Exploring a minibinder's interface with a metal-sensitive regulator

The target is a metal-sensitive transcriptional regulator from Bacillota, or possibly one domain of it. The site is almost entirely helical, with a stretch of nonpolar side chains alongside charged and polar ones.

The target sequence is: MNQQGADHIEQVSGEIKDDLNKRLRRIEGQVRGLQRMIEEDRPCQEVVYQVAAVKAAVVQVAMTILSNQLASCLTEEVAKGGNPETAIKQFTDVFKKFY

The starting design is an 89-residue minibinder: SREERAEEKHRRGVSTIGKAFARLIKRARDEGDMSEALIVMAAAIGAFAHQSPELAARLAEKVEETDLDDEEEREKLIEEFIEILEEDQ

The predicted pose of the binder on its target:
Amino acid sequence: MNQQGADHIEQVSGEIKDDLNKRLRRIEGQVRGLQRMIEEDRPCQEVVYQVAAVKAAVVQVAMTILSNQLASCLTEEVAKGGNPETAIKQFTDVFKKFY
Amino acid sequence: SREERAEEKHRRGVSTIGKAFARLIKRARDEGDMSEALIVMAAAIGAFAHQSPELAARLAEKVEETDLDDEEEREKLIEEFIEILEEDQ
Repeated sequence: MNQQGADHIEQVSGEIKDDLNKRLRRIEGQVRGLQRMIEEDRPCQEVVYQVAAVKAAVVQVAMTILSNQLASCLTEEVAKGGNPETAIKQFTDVFKKFY
Repeated sequence: SREERAEEKHRRGVSTIGKAFARLIKRARDEGDMSEALIVMAAAIGAFAHQSPELAARLAEKVEETDLDDEEEREKLIEEFIEILEEDQ
């Protein structure tokens, strides 16, 4: 039985998916909180600070996704004898959209 | 064994990827593009986070130790990053 190897690989992948979903659920709650703050006529500065918190949370989701994709692409390029630098440049180009 | 070969292939892959990052960081440094160098360094930490957590941690520690507003410390950080990334794993 392939217990150790299969569990280890699935646990890492499953942990990443679980982390992303937890972050997304939290973001959903934060957005609903923003809706309530606007409806309650909360001070503009408080609303904008909360918007900044949502933005930061969304960026973290994007960074997690991009990092895992980059790692996969790099592993695949090395296995093919390809050029890892291409995958790195593609990642950094996308990464710049969040600065 | 098959497991030993897989571990060796993984280490060679990490080393190959590290050297690719180092070449790109060197290129950005030589072109005077500090922003690009720092972005490539951040990408390296992210890329190794799961494949080689120890390497990612070493790289992240160097960033944490560095005052990024100080030009000489930034230049030293870049050189240290390159050195770590060029190591055989």

The binder uses its first two helices. Helix 1 lies against target residues L74, V78, P84 and I88, and reaches the charged pair E85 and K89. Helix 2 runs from the target's T92, F95 and K96 toward its L70, T75 and I16.

All structures and outcomes here are computed predictions, with nothing measured in a lab. Each candidate is made from the best design so far, called the baseline, and compared with it.

What does H50->F do on the binder's helix 2? It is expected to enhance affinity. Histidine rests only against target I16, while phenylalanine keeps that contact and also reaches S67, N68 and A71. The larger, nonpolar ring probably covers this patch more fully. F50 joins the baseline.

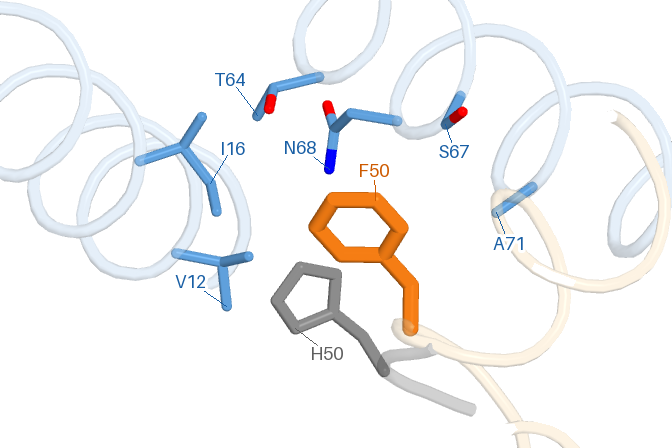
H50->F is shown with the old side chain in gray, the new one in orange and target residues, including I16, S67, N68 and A71, in blue. In every panel, a dashed line is a polar contact in that particular model; a bond that most other predictions lack is treated as absent in the text.

How does L24->V on helix 1 fare? Predicted affinity is about the same. Valine is shorter than leucine but touches the same target residues, E85, I88 and K89, and binder R23 and V40 pick up packing against target E85 and T92, respectively. Either nonpolar side chain seems adequate here, and the baseline keeps L24.

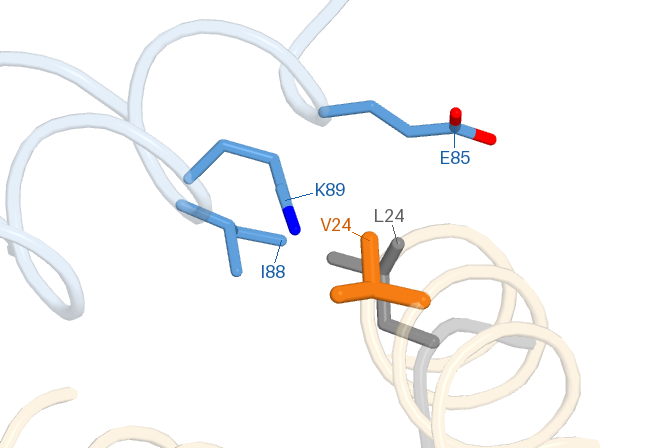
L24->V is shown beside target E85, I88 and K89.

What about I17->Q, also on helix 1? This edit is expected to reduce affinity sharply. Isoleucine sits against target L74 and V78, whereas the glutamine candidate cannot be placed on the target with confidence. A polar amide is plausibly a poor partner for those greasy side chains. I17 stays.

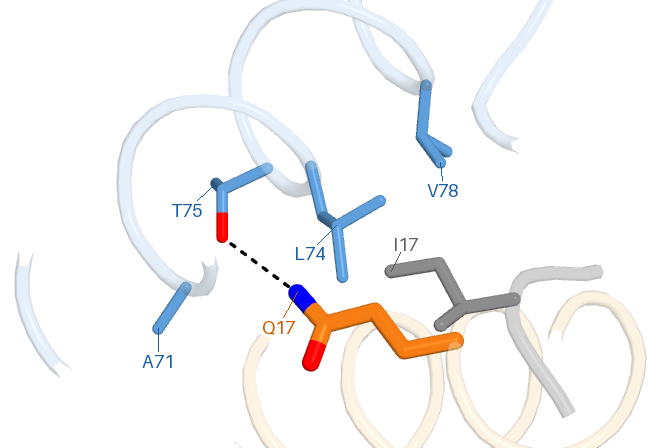
I17->Q appears with target A71, L74, T75 and V78.

One turn along, what follows from A20->I? A large drop in affinity is predicted. Alanine's methyl group meets target P84, and with isoleucine no reliable complex emerges. The likely reason is that the chains approach too closely here for a bulky, branched residue, so alanine is kept.

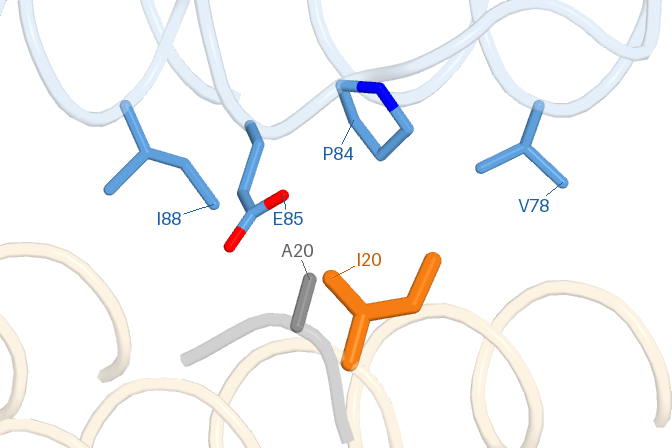
A20->I is shown near target V78, P84, E85 and I88.

Does R27->H, late in helix 1, change anything? Yes, it is expected to reduce affinity. Arginine forms a salt bridge with target E85, although it also lies near the positive charge of target K89. The shorter, mostly neutral histidine finds no consistent partner, so losing the bridge probably accounts for the result. The edit is set aside.

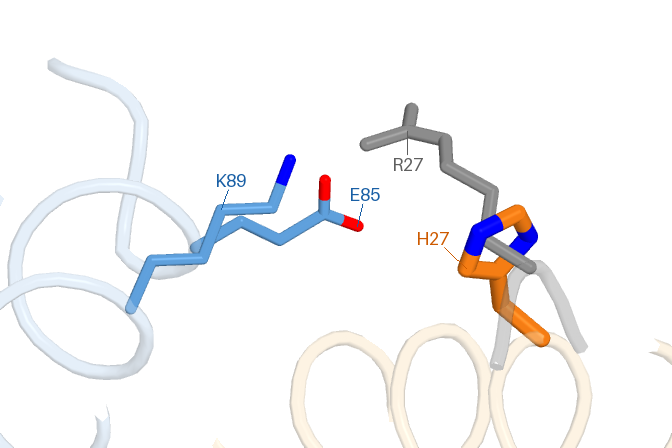
R27->H is drawn with target E85 and K89.

What happens when L24->V and R27->E on helix 1 are combined with A42->D on helix 2? Together they are expected to enhance affinity. V24 retains leucine's contacts. E27 trades the salt bridge with target E85 for one with K89, leaving E85 as a nearby like charge. Where A42 only grazed target F95, D42 lies against target Y99 and hydrogen bonds to it. Binder T16, R23 and I39 also gain packing with target V78, E85 and Y99, respectively.

Valine made little difference alone, which points toward the acidic residues, but their contributions cannot be separated. All three edits enter the baseline.

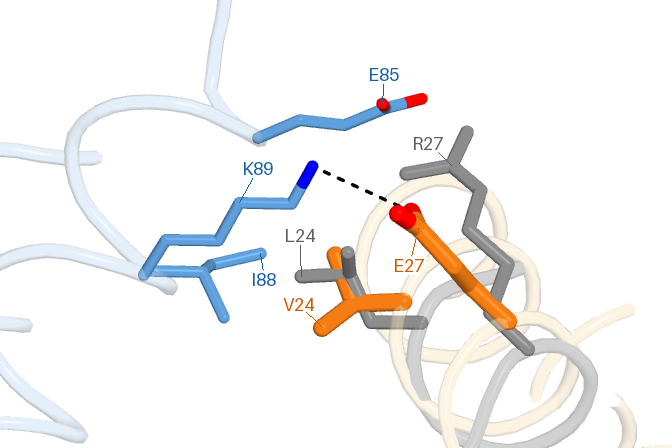
L24->V and R27->E are shown with target E85, I88 and K89.

What is the effect of G46->Y in helix 2? Affinity is expected to fall. Glycine hardly reaches target S67, while tyrosine presses against both M63 and S67, but neighboring binder A47 loses its contact with target A71. The ring may gain its own contacts at the expense of the helix's close fit. G46 remains.

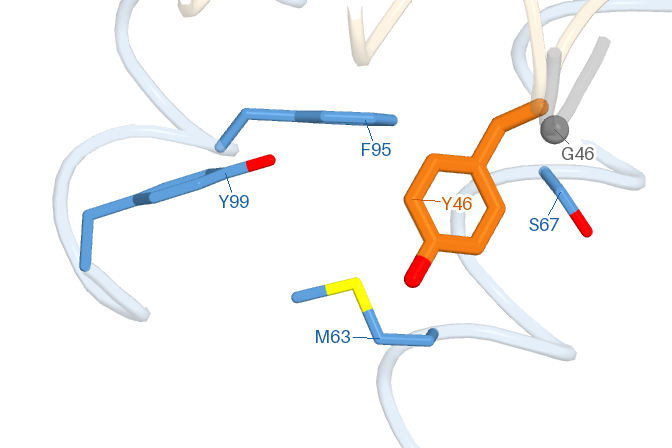
G46->Y appears among target M63, S67, F95 and Y99.

Back on helix 1, how does F21->E compare? It leaves predicted affinity essentially unchanged. Phenylalanine touches target L74 and I88, and glutamate keeps only I88. Putting a charge beside nonpolar residues is usually costly, and the contacts do not explain why it is tolerated here. The baseline retains F21.

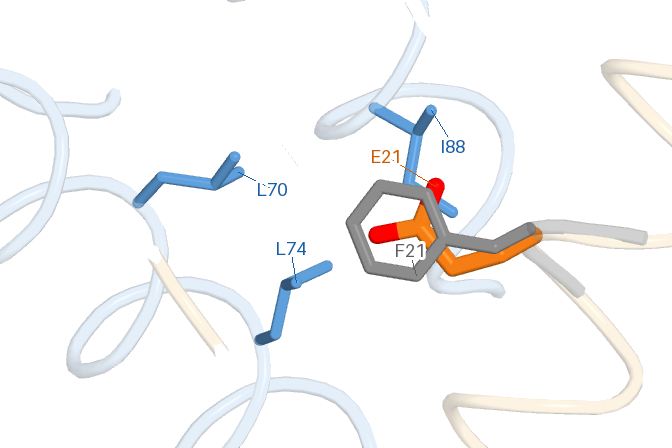
F21->E is shown with target L70, L74 and I88.

What comes of I39->M on helix 2? The expected effect is reduced affinity. Isoleucine lies against target T92, K96 and Y99, and methionine exchanges the T92 contact for F95. A compact, branched side chain may suit this spot better than a flexible one, so I39 stays.

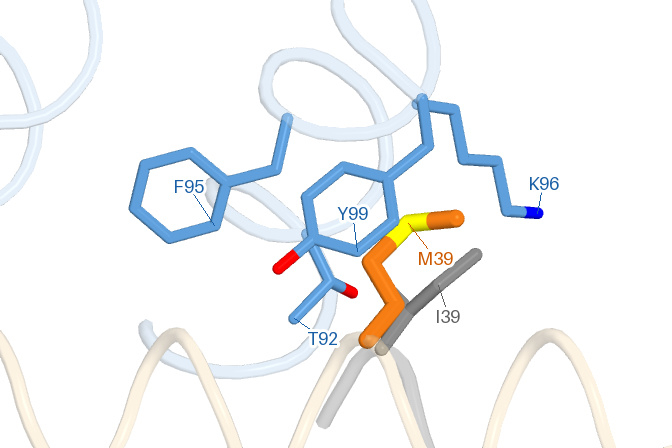
I39->M is drawn beside target T92, F95, K96 and Y99.

And what does methionine do on helix 1, as F21->M? It is expected to reduce affinity, and phenylalanine is kept. Like glutamate, methionine holds on to target I88 and loses L74. Since the glutamate candidate matches the baseline, that lost contact cannot by itself explain the decline, and neither can a simple preference for nonpolar residues.

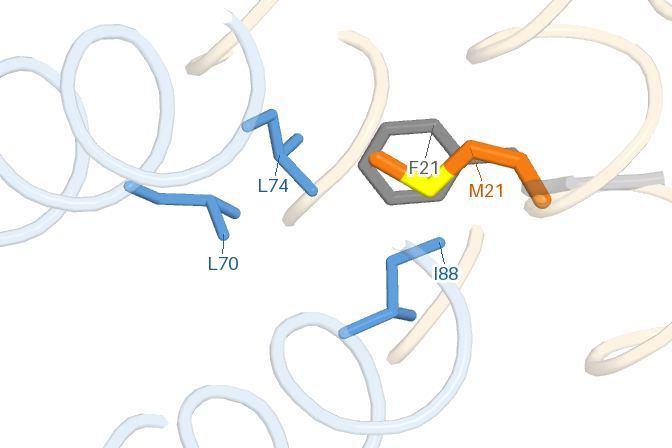
F21->M is shown with target L70, L74 and I88.

How does the isomer swap I17->L on helix 1 turn out? Predicted affinity falls steeply. Leucine touches target L74 and V78 just as isoleucine does, so the partners offer no explanation. The two side chains differ in where they branch, which suggests that exact shape matters here. The baseline is unchanged.

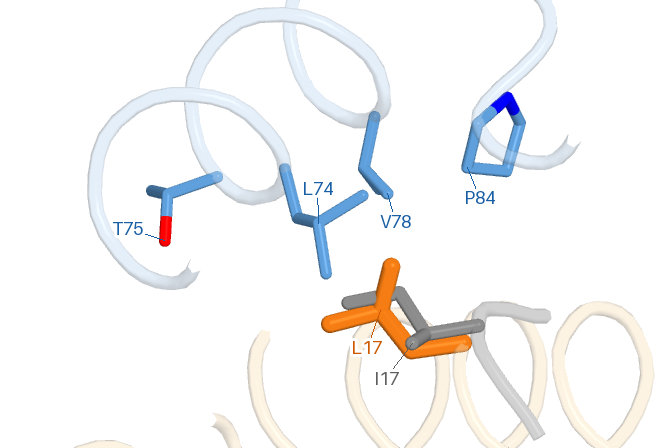
I17->L appears with target L74, T75, V78 and P84.

What if R23->M on helix 1 comes with A43->G and Q51->E on helix 2? The combination is expected to reduce affinity greatly. In the baseline, R23 forms a salt bridge with target E85, A43 touches target F95, and Q51 hydrogen bonds to target T75 and the backbone of A71. The candidate has no dependable bound structure. A lost salt bridge, a helix loosened by glycine or a new negative charge could each contribute, but none can be singled out, and none of the edits is kept.

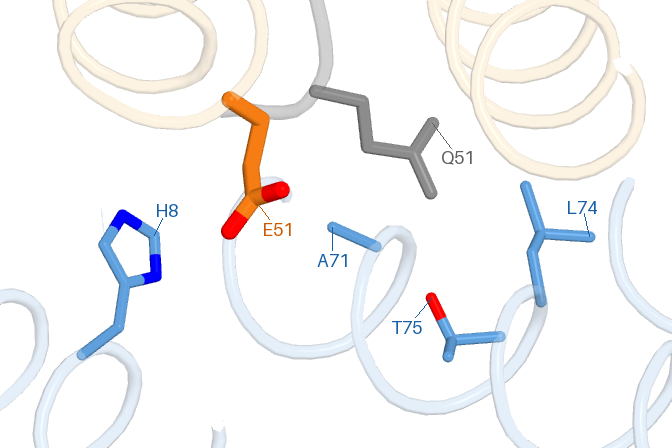
Q51->E is shown near target H8, A71, L74 and T75.

What does A43->L do on helix 2? Little change in affinity is expected. Alanine touches target F95, while leucine instead reaches M63, L66, S67, L70, F91 and T92. Other contacts shift too: binder F21, E36 and I39 gain target L70, T92 and F95, respectively, but binder T16 leaves target V78, and target Y99 loses its packing with I39 and its hydrogen bond with D42. The gains and losses may cancel. A43 stays.

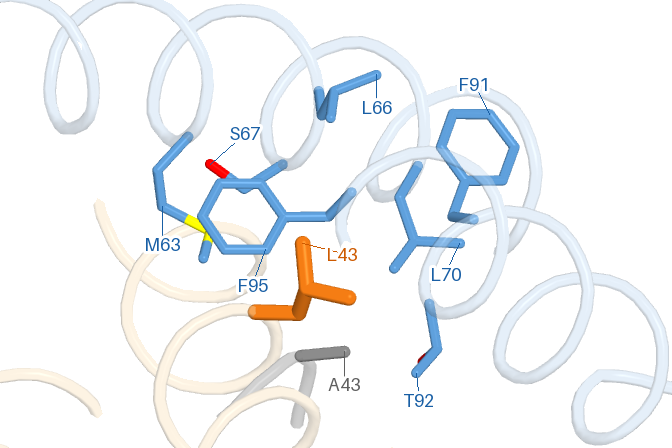
A43->L is drawn among target M63, L66, S67, L70, F91, T92 and F95.

How does Q51->Y fare at the end of helix 2? It is expected to reduce affinity. Tyrosine preserves glutamine's packing against target A71 and its hydrogen bonds to A71 and T75, and adds a bond to the T75 backbone. However, binder A47 loses touch with target A71, as it did with G46->Y. The large ring may be disturbing the fit nearby, and it is not adopted.

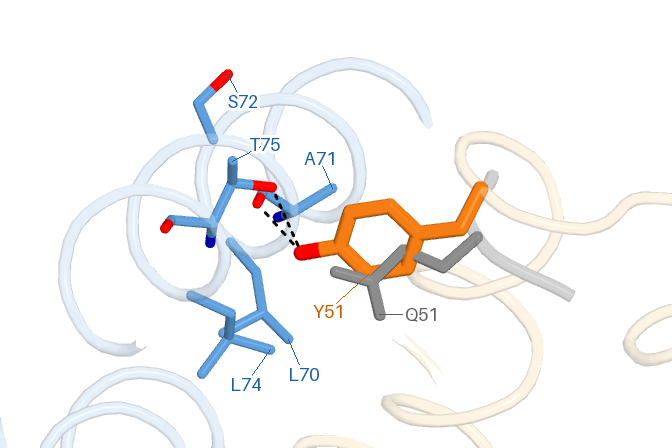
Q51->Y appears with target L70, A71, S72, L74 and T75.

What about Q51->I at the same position? This edit is expected to enhance affinity. Isoleucine gives up glutamine's hydrogen bonds and simply rests against target A71. Those bonds may be worth little when water can supply alternatives, while a nonpolar residue smaller than tyrosine could cover the alanine without crowding its neighbors. I51 is carried into the baseline.

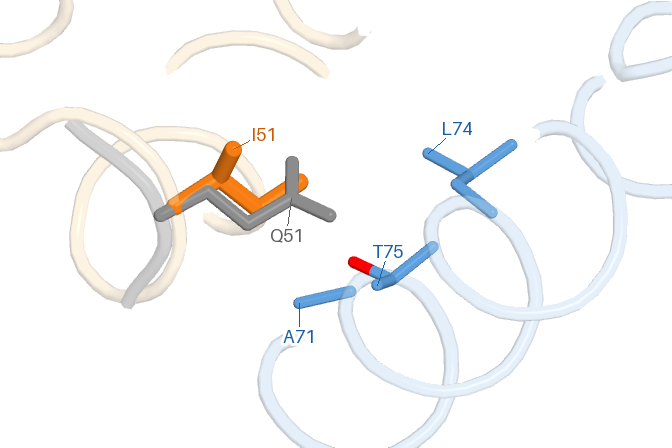
Q51->I is shown beside target A71, L74 and T75.

Next door, what is the result of F50->E? A large loss of affinity is predicted. Phenylalanine spans target I16, S67, N68 and A71, but glutamate keeps only A71, and binder A47 loses its own contact with that residue. Along with the histidine comparison, this suggests that the patch prefers a broad nonpolar ring. F50 remains.

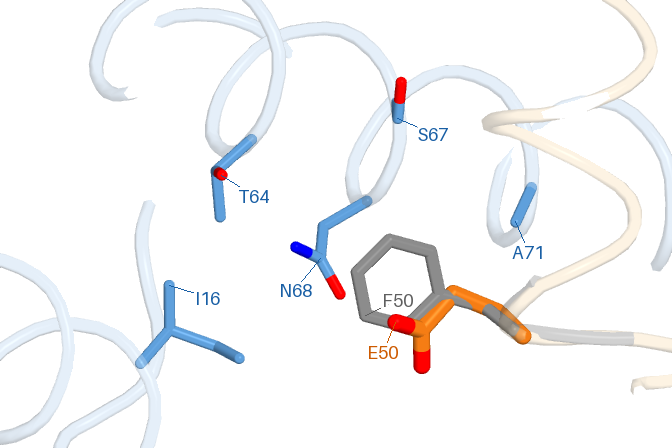
F50->E is drawn with target I16, T64, S67, N68 and A71.

How does helix 1 respond to I17->H? The edit is expected to reduce affinity, so isoleucine stays. Histidine still touches target L74 and V78, but its flat, polar ring probably fits them less well. The contacts do not reveal why its penalty is milder than that of leucine.

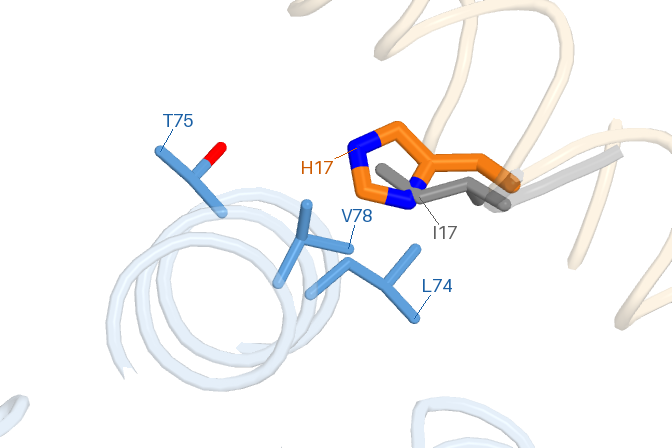
I17->H appears beside target L74, T75 and V78.

What does the adjacent edit T16->L bring? Affinity is expected to drop sharply. Binder T16 leans on target V78, and with leucine the binding arrangement becomes uncertain. The longer side chain may not have room, though there is no trustworthy structure to confirm it. Threonine is retained.

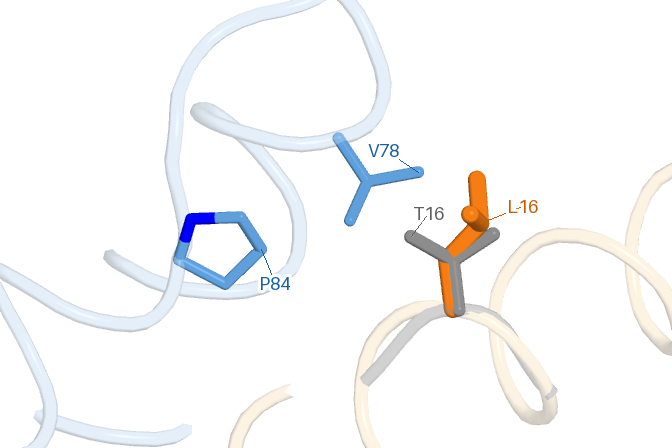
T16->L is laid onto the baseline's pose, next to target V78 and P84.

Does V40->T on helix 2 make a difference? Predicted affinity holds roughly steady. Valine sits against target T92, whereas threonine only brushes I88 and T92. The two side chains are similar in shape, and this contact seems to contribute little. The baseline keeps V40.

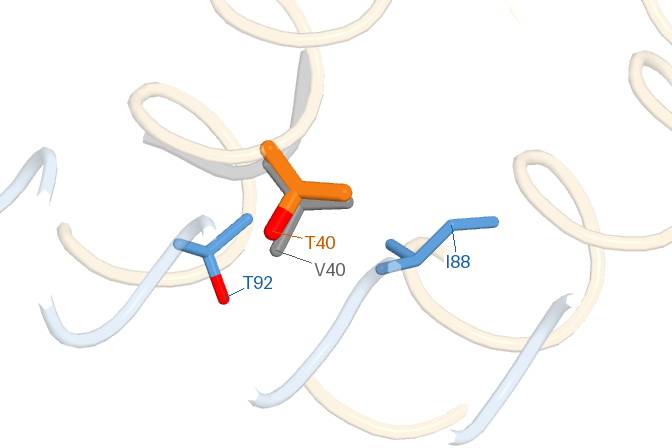
V40->T is shown with target I88 and T92.

The best design overall is the Q51->I candidate, which also carries H50->F, L24->V, R27->E and A42->D. Together these edits are expected to enhance affinity greatly over the start, and the interface is predicted with confidence.

Its sequence is: SREERAEEKHRRGVSTIGKAFARVIKEARDEGDMSEALIVMDAAIGAFAFISPELAARLAEKVEETDLDDEEEREKLIEEFIEILEEDQ

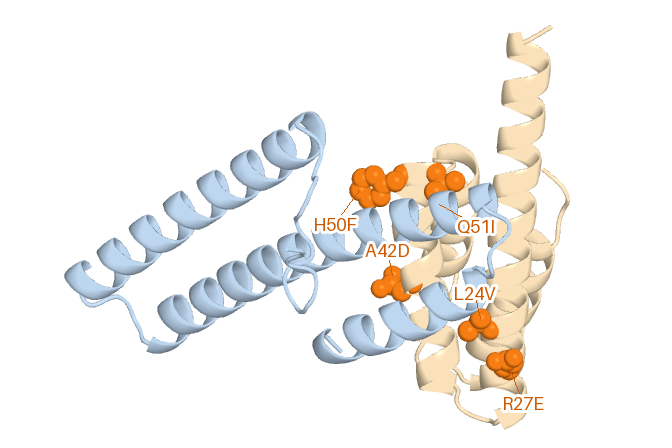
The whole final complex has the target in pale blue and the binder in pale orange, with side chains that differ from the start as orange spheres.

So what does this target want from a binder? On helix 1, the predictions favor a precise fit against target L74, V78 and P84: threonine at binder position 16, isoleucine at 17 and a small alanine at 20. Position 24 accepts leucine or valine, and 21 accepts phenylalanine or glutamate but does less well with methionine. Position 27 appears to benefit from a charge that can pair with target E85 or K89.

On helix 2, they favor phenylalanine at 50, across target I16, S67, N68 and A71, and branched, nonpolar isoleucine at 39 and 51. Aspartate at 42, facing target Y99, is supported only as part of the set with binder V24 and E27. Position 40 tolerates threonine, and 43 tolerates leucine.

The predictions argue against added bulk at binder positions 16 and 20, even a conservative swap at 17, a negative charge at 50, and tyrosine at 46 or 51. Extra contacts alone are a poor guide at this site, where the favored side chains seem to be those that fit without disturbing their neighbors.